# Side-chain changes in a minibinder against a DMP19-family protein

The target was the DNA mimic protein DMP19 C-terminal domain-containing protein from Bacillota.

Target sequence: MDRLAYEEWEQLWNQLFDKYEEKGYLSFSSDERIWFNVRGLIEAIENGGLISFYYNYGADYLDDTLEDLKKIDAIEVVHLLQKLNELFPNGNPPKDIDERNELIDSWDGQYNDLFEELDKKFYNEQQETLEIKLDKVVKRLLN

Starting minibinder: GFEDAYGRLDRLRARAAGDPELEEMADEIEATIDANEANQSGLAYWRISMAFRKLQYEIEKRNQ

Co-folded model of the target and the binder:
């Protein structure tokens, strides 16, 4: 199996989560941060597509998430996020979650076709490869 | 919000239908979302996401 057994993954993830709660985001090593941010992105997309990331707390770390995606050579995913960033004033989604939610709601569905197009690209073209790239990071953390 | 989480749960319930163990897992996820809805936070969001990942794993395992 090319991916971690779920049980190993869950134990390590719980340790990461405990570290976040106890010591905070800035305590993460480079690989820990990549895992946290990229996994958070994937789960948000699974919840409600790419735009769901921007509705939620993960996008408070958007700049770091873009950097982390580049570190694992997930450049096409960076491009998908950059297209969404362009919808925000000056291409800069607010760091405040309430402000982001208000802006996205103000679009009143006008970009839903774009969201669907980008979501299809993620699901059909990028997700499997992204999961494999992320698993390499997690395997380093196990060792 | 958590509205997207309820939508994800509905999709997974459709895949879990007829399997009592999977349906119980889905019920537990719903209870977790309900318990955190009034006090939404990044921490609550991550707990819910991990529960979804576990249910999805169990569904996929049974399809193999």
């Amino acid at each position: 199996m090319d991916r971690l057994a779920y049980e190993e993954w869950e134990q390590l993830w719980n340790q990461l989560f405990d570290k976040y709660e106890e010591k905070g985001y800035l305590s993460f090593s480079s690989d820990e941060r990549i895992w946290f941010n990229v996994r958070g992105l994937i789960e948000a997309i699974e919840n409600g597509g790419l735009i769901s990331f921007y509705y939620n707390y993960g996008a408070d770390y958007l700049d770091d998430t873009l950097e982390d995606l580049k570190k694992i050579d997930a450049i096409e995913v960076v491009h998908l996020l950059q297209k969404l960033n362009e919808l925000f004033p000056n291409g800069n989604p607010p760091k405040d979650i309430d402000e982001r939610n208000e802006l996205i709601d103000s679009w009143d569905g006008q970009y839903n076709d774009l969201f669907e197009e980008l979501d299809k690209k993620f699901y059909n073209e990028q997700q499997e490869t992204l999961e494999i790239k992320l698993d390499k990071v997690v395997k380093r953390l196990l060792n | 919000g958590f509205e997207d989480a309820y939508g994800r749960l509905d999709r997974l319930r459709a895949r879990a239908a007829g399997d009592p163990e999977l349906e119980e897992m889905a019920d537990e996820i719903e209870a977790t979302i309900d318990a955190n809805e009034a006090n939404q936070s990044g921490l609550a969001y991550w707990r819910i996401s991990m529960a979804f990942r576990k249910l999805q794993y169990e569904i996929e395992k049974r399809n193999q």

All structures and binding effects described here were predicted by computation, and none was measured.

## Trial 1: p.Arg53Lys

With p.Arg53Lys in the binder's third helix, predicted affinity decreased relative to the starting design, which remained the current lead. Arg53 had rested against target Trp9 and formed a salt bridge with target Glu43, despite lying near the target's positively charged Arg3 and Arg39. The lysine variant could not be placed reliably. Since the charge was preserved, arginine's reach or its broad guanidinium group probably mattered.

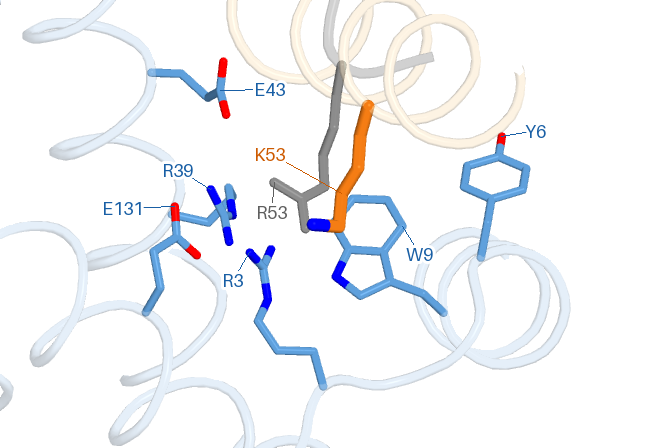
Binder p.Arg53Lys near target Trp9, Arg39 and Glu43, with the old side chain gray, the new one orange and target residues blue. In every panel, a dashed line is a polar contact in that particular model; the text counts only contacts that most of the models share.

## Trial 2: p.Trp46Ser

The predicted effect of p.Trp46Ser, also in helix 3, was negative, and the change was dropped. The tryptophan had covered a largely aromatic patch made of target Trp13, Phe17, Phe36 and Gly40. No dependable binding arrangement emerged with serine, which was presumably too small and polar to cover that surface.

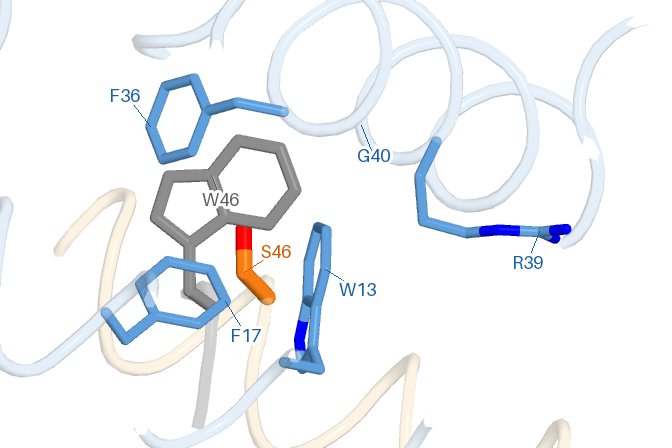
Binder p.Trp46Ser beside target Trp13, Phe17, Phe36 and Gly40.

## Trial 3: p.Arg8Tyr

In helix 1, p.Arg8Tyr was expected to hurt and was not kept. Arg8 had lain against target Glu46 and Asn47, hydrogen bonding to the latter and forming a salt bridge with target Glu43. The variant's contacts were uncertain, but a neutral aromatic ring would be a poor substitute for a flexible cation on this acidic stretch.

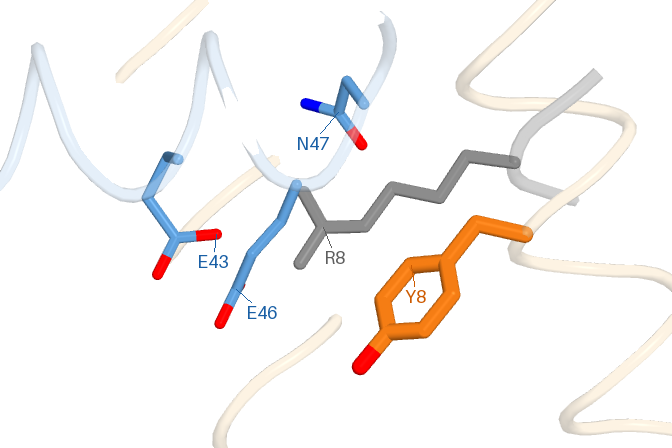
Binder p.Arg8Tyr with target Glu43, Glu46 and Asn47.

## Trial 4: p.Arg8His

The p.Arg8His variant was expected to be a weaker binder than the current lead, so arginine stayed. Its position on the target was also unresolved. Histidine is shorter than arginine and mostly uncharged at neutral pH, so both replacements here may have suffered from giving up the salt bridge to target Glu43.

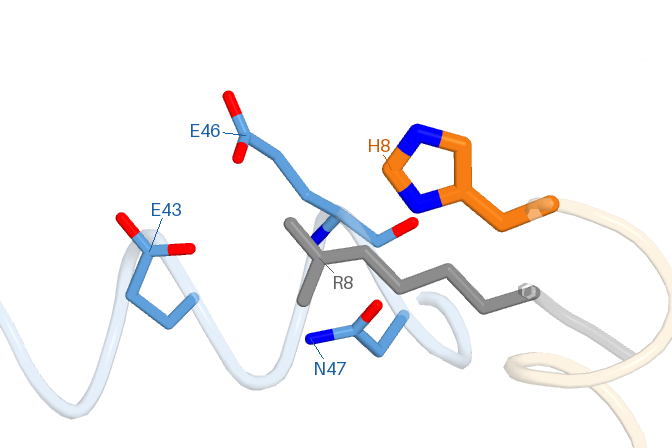
Binder p.Arg8His alongside target Glu43, Glu46 and Asn47.

## Trial 5: p.Leu43Asn

Predicted affinity was essentially unchanged by p.Leu43Asn in helix 3, and the current lead stood. Leucine had touched target Phe17 and Glu21. Asparagine lost the former but stayed against the glutamate and hydrogen bonded to it. Binder Arg53 also gained contact with target Arg39 and was no longer close to target Arg3. The gains may have roughly offset the lost hydrophobic contact.

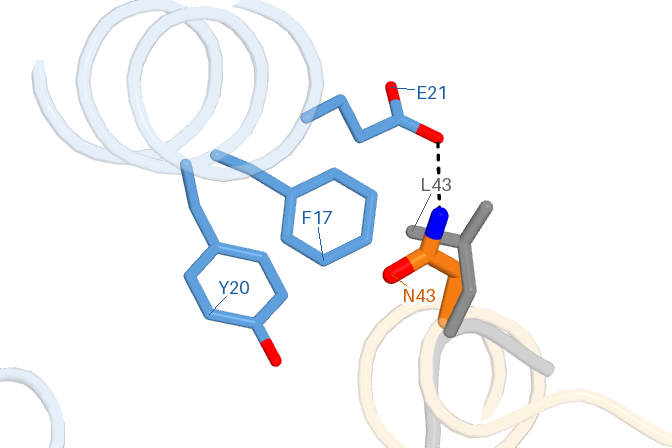
Binder p.Leu43Asn near target Phe17, Tyr20 and Glu21.

## Trial 6: p.Ser41Thr

The change p.Ser41Thr, in the loop before helix 3, had a neutral predicted effect and was not carried forward. Serine and threonine both merely brushed target Tyr57, so the added methyl group apparently found little to interact with.

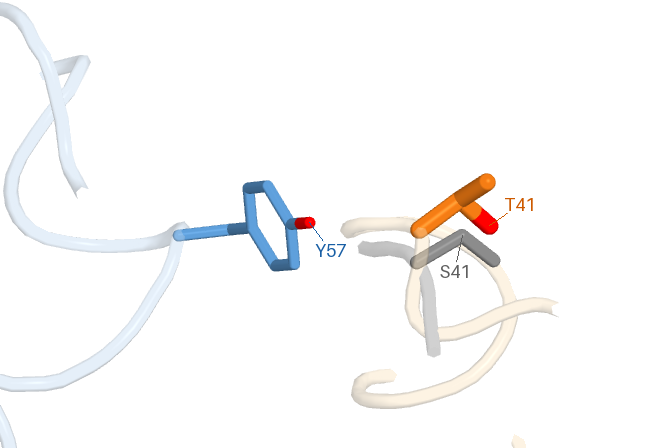
Binder p.Ser41Thr next to target Tyr57.

## Trial 7: p.Asp4Arg

Predicted affinity decreased with p.Asp4Arg in helix 1, and aspartate was retained. Asp4 had sat against target Asn47 and the loop residue Gly48, with a hydrogen bond to target Ser52. The arginine variant gave no trustworthy model of the complex. A long, positive hydrogen-bond donor plausibly did not suit a site occupied by a short, negative acceptor.

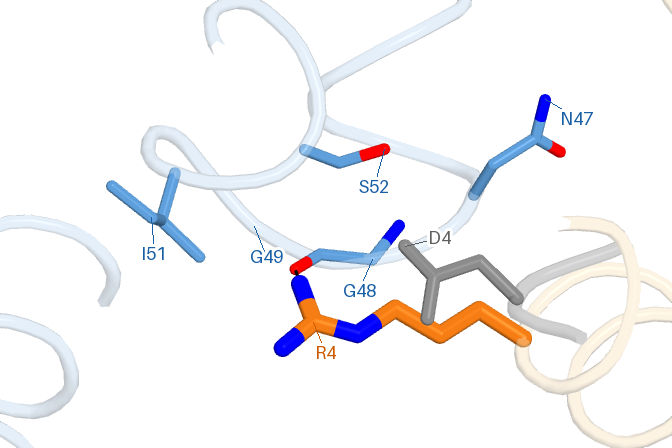
Binder p.Asp4Arg with target Asn47, Gly48 and Ser52.

## Trial 8: p.Asp4His

At the same position, p.Asp4His was expected to hurt, leaving the current lead in place. Its contacts could not be assigned with confidence. Histidine can accept a hydrogen bond, but its ring is bulkier and lacks the negative charge, so it may not have reproduced the carboxylate's interaction with target Ser52.

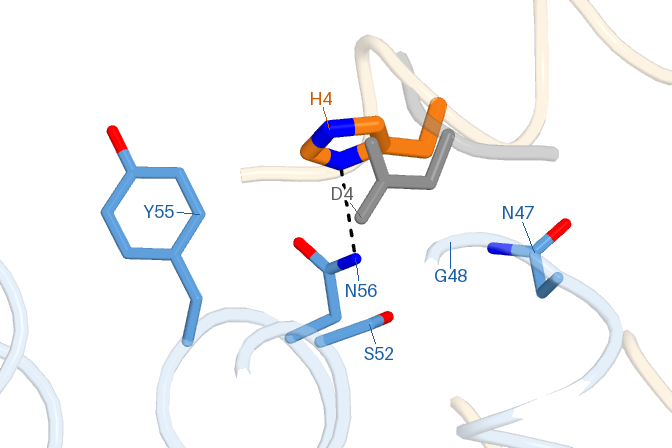
Binder p.Asp4His near target Asn47, Gly48, Ser52 and Asn56.

## Trial 9: p.Trp46Met

The p.Trp46Met variant was expected to be a stronger binder and became the current lead. Methionine kept the contacts with target Trp13, Phe17 and Gly40, though not Phe36. Nearby, binder Tyr45 exchanged a hydrogen bond to the backbone of target Ala44 for one to target Asn56. Binder Ser49 gained a hydrogen bond to target Asn47, and binder Met50 reached target Arg39.

Taken with the serine result, this suggested that the patch needed a sizeable hydrophobic group, and that a flexible one let the helix settle better than a rigid indole did.

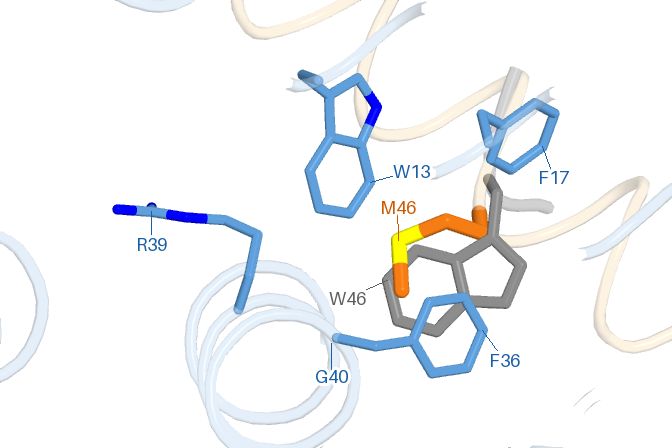
Binder p.Trp46Met among target Trp13, Phe17, Phe36 and Gly40.

## Trial 10: p.Gly42Leu

Predicted affinity increased with p.Gly42Leu at the start of helix 3, and it joined Met46 in the current lead. Glycine had only grazed target Tyr57, whereas leucine nestled against target Phe36, Tyr57 and Tyr61. Covering these aromatic rings was the likely benefit, and leucine's greater helix propensity may have contributed.

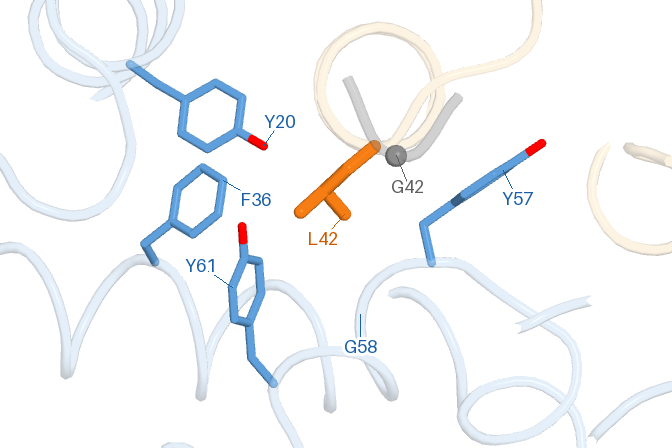
Binder p.Gly42Leu with target Tyr20, Phe36, Tyr57 and Tyr61.

## Trial 11: p.Tyr57Arg

The predicted effect of p.Tyr57Arg, late in the binder's third helix, was strongly negative, and it was discarded. Both side chains contacted target Tyr6, but arginine brought a positive charge close to target Arg3. Binder Asp4 and Tyr45 also lost their hydrogen bonds to target Asn56. Repulsion at one end of the interface may have disturbed the fit at the other.

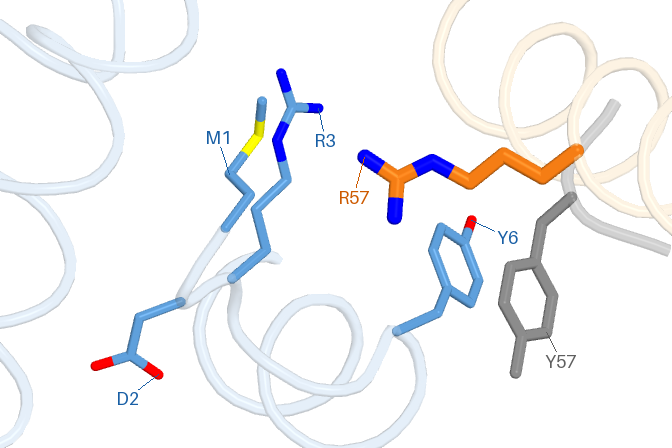
Binder p.Tyr57Arg beside target Arg3 and Tyr6.

## Trial 12: p.Met50Val

In the middle of helix 3, p.Met50Val was expected to hurt badly, so methionine stayed. It had spanned target Trp9, Trp13, Arg39 and Glu43, while valine touched target Trp13 and Phe17. Binder Asp4 gained contact with target Gly48, but both it and binder Tyr45 lost hydrogen bonds to target Asn56. The salt bridge from binder Lys54 to target Glu10 also disappeared. Short, beta-branched valine probably lacked the reach for this site, and it is less favorable in a helix.

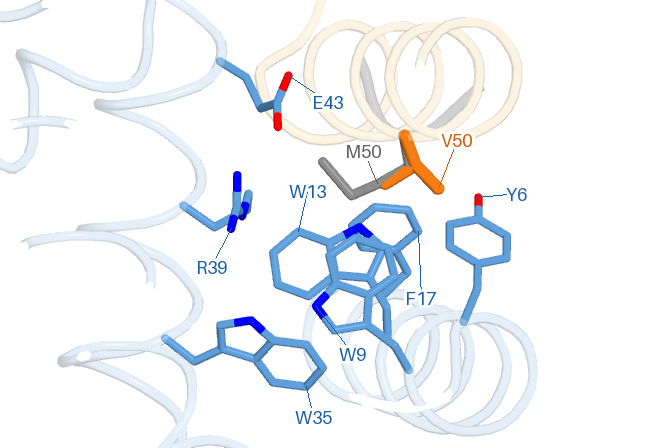
Binder p.Met50Val among target Trp9, Trp13, Phe17, Arg39 and Glu43.

## Trial 13: p.Arg47Tyr

With p.Arg47Tyr in helix 3, the design was expected to be a weaker binder and was set aside. Arginine had both leaned on target Phe17 and formed a salt bridge with target Glu21, whereas tyrosine scarcely met the phenylalanine. Target Asn56 switched its hydrogen bond from binder Asp4 to the backbone of binder Gly1, and Asp4 picked up contact with target Gly48. Losing both packing and charge pairing at position 47 was a plausible cause.

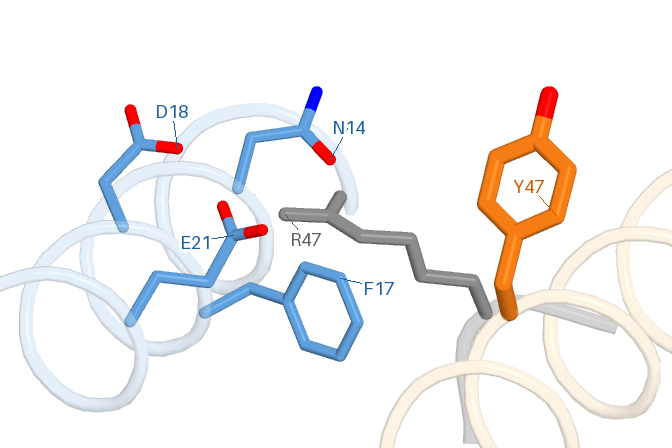
Binder p.Arg47Tyr near target Phe17 and Glu21.

## Trial 14: p.Glu58Ala

Predicted affinity decreased sharply with p.Glu58Ala in helix 3, and the change was rejected. Glu58 had made no consistent contact with the target, and the variant had no reliable placement, so the contacts did not explain this result.

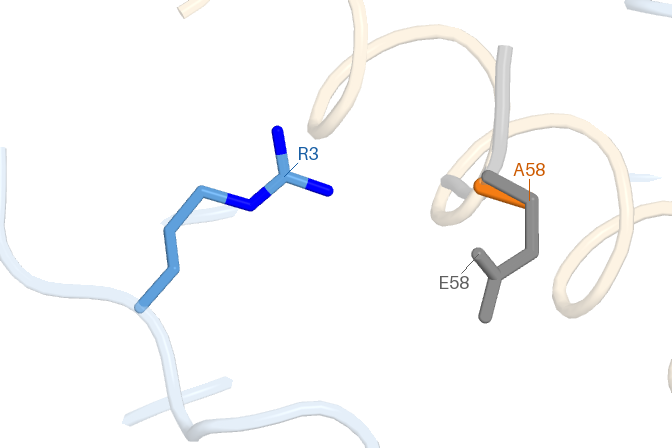
Binder p.Glu58Ala shown with target Arg3.

## Trial 15: p.Asp4Asn

The p.Asp4Asn variant was expected to be a much weaker binder and was not adopted. In the current lead, Asp4 touched target Asn47 and hydrogen bonded to target Ser52 and Asn56. How the variant would sit remained unclear. Asparagine is nearly the same size but replaces the charged carboxylate with a neutral amide. Together with the arginine and histidine results, this pointed to a need for the carboxylate itself.

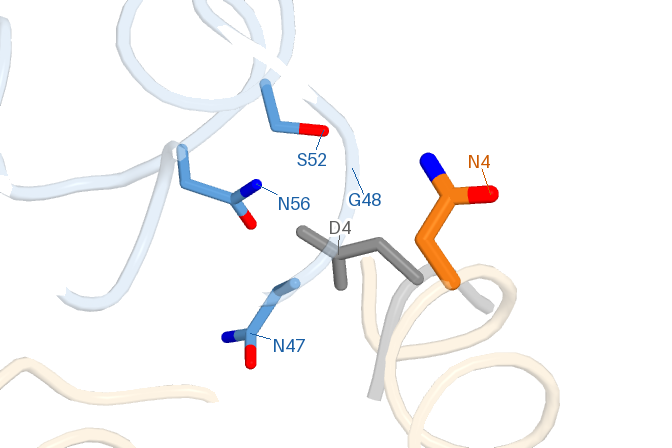
Binder p.Asp4Asn, superimposed on the earlier design's pose, with target Asn47, Ser52 and Asn56.

## Trial 16: p.Phe52Leu

In helix 3, p.Phe52Leu was expected to help greatly and entered the current lead. Both side chains made only glancing contact with target Asn47, so the local contacts did not explain the gain. Further along the helix, binder Arg53 came against target Tyr6, binder Tyr57 met target Glu7, and binder Lys61 formed a salt bridge with that same glutamate. The smaller side chain may have altered the binder's own packing, letting the end of the helix approach the target.

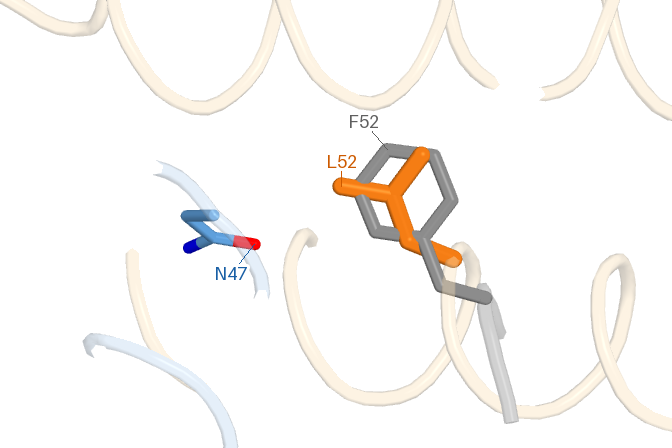
Binder p.Phe52Leu next to target Asn47.

## The best-ranked design and what the target favors

The best design combined p.Gly42Leu, p.Trp46Met and p.Phe52Leu. It was expected to be a much stronger binder than the start, and its interface was modelled with confidence.

Final sequence: GFEDAYGRLDRLRARAAGDPELEEMADEIEATIDANEANQSLLAYMRISMALRKLQYEIEKRNQ

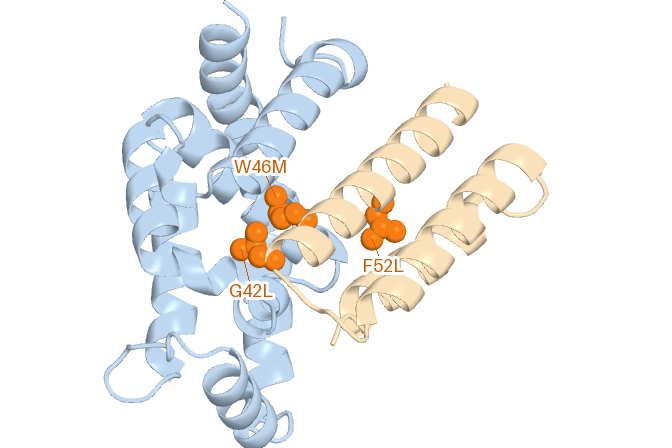
The final complex, with the target pale blue, the binder pale orange and the side chains that differ from the start as orange spheres.

The predictions favored a hydrophobic face on binder helix 3, matched to the target's aromatic residues. Binder Leu42 covered target Tyr20, Phe36, Tyr57 and Tyr61, while the flexible binder Met46 and Met50 together covered target Trp9, Trp13 and Phe17. Binder Tyr57 lay against target Tyr6 and hydrogen bonded to target Glu7. At binder position 52, leucine was preferred to phenylalanine, apparently for indirect reasons.

Around this core, they favored long, positive side chains facing the target's glutamates. Binder Arg8 paired with target Glu43, and binder Arg53 with target Glu43 and Glu46. Binder Lys54 and Lys61, neither of which was varied, paired with target Glu10 and Glu7, respectively. Binder Arg47 was also preferred to tyrosine, although in the final model it kept only its contact with target Phe17. The target's polar Asn47, Ser52 and Asn56 were served by hydrogen bonds from binder Asp4, Arg8, Arg11, Tyr45 and Ser49, with aspartate preferred to every alternative tried at position 4.

On the binder, the predictions argued against short side chains at 46 and 50, a positive charge at 57 near target Arg3, and giving up arginine at 8 or 53. They also favored keeping binder Glu58, even though it had no steady contact with the target.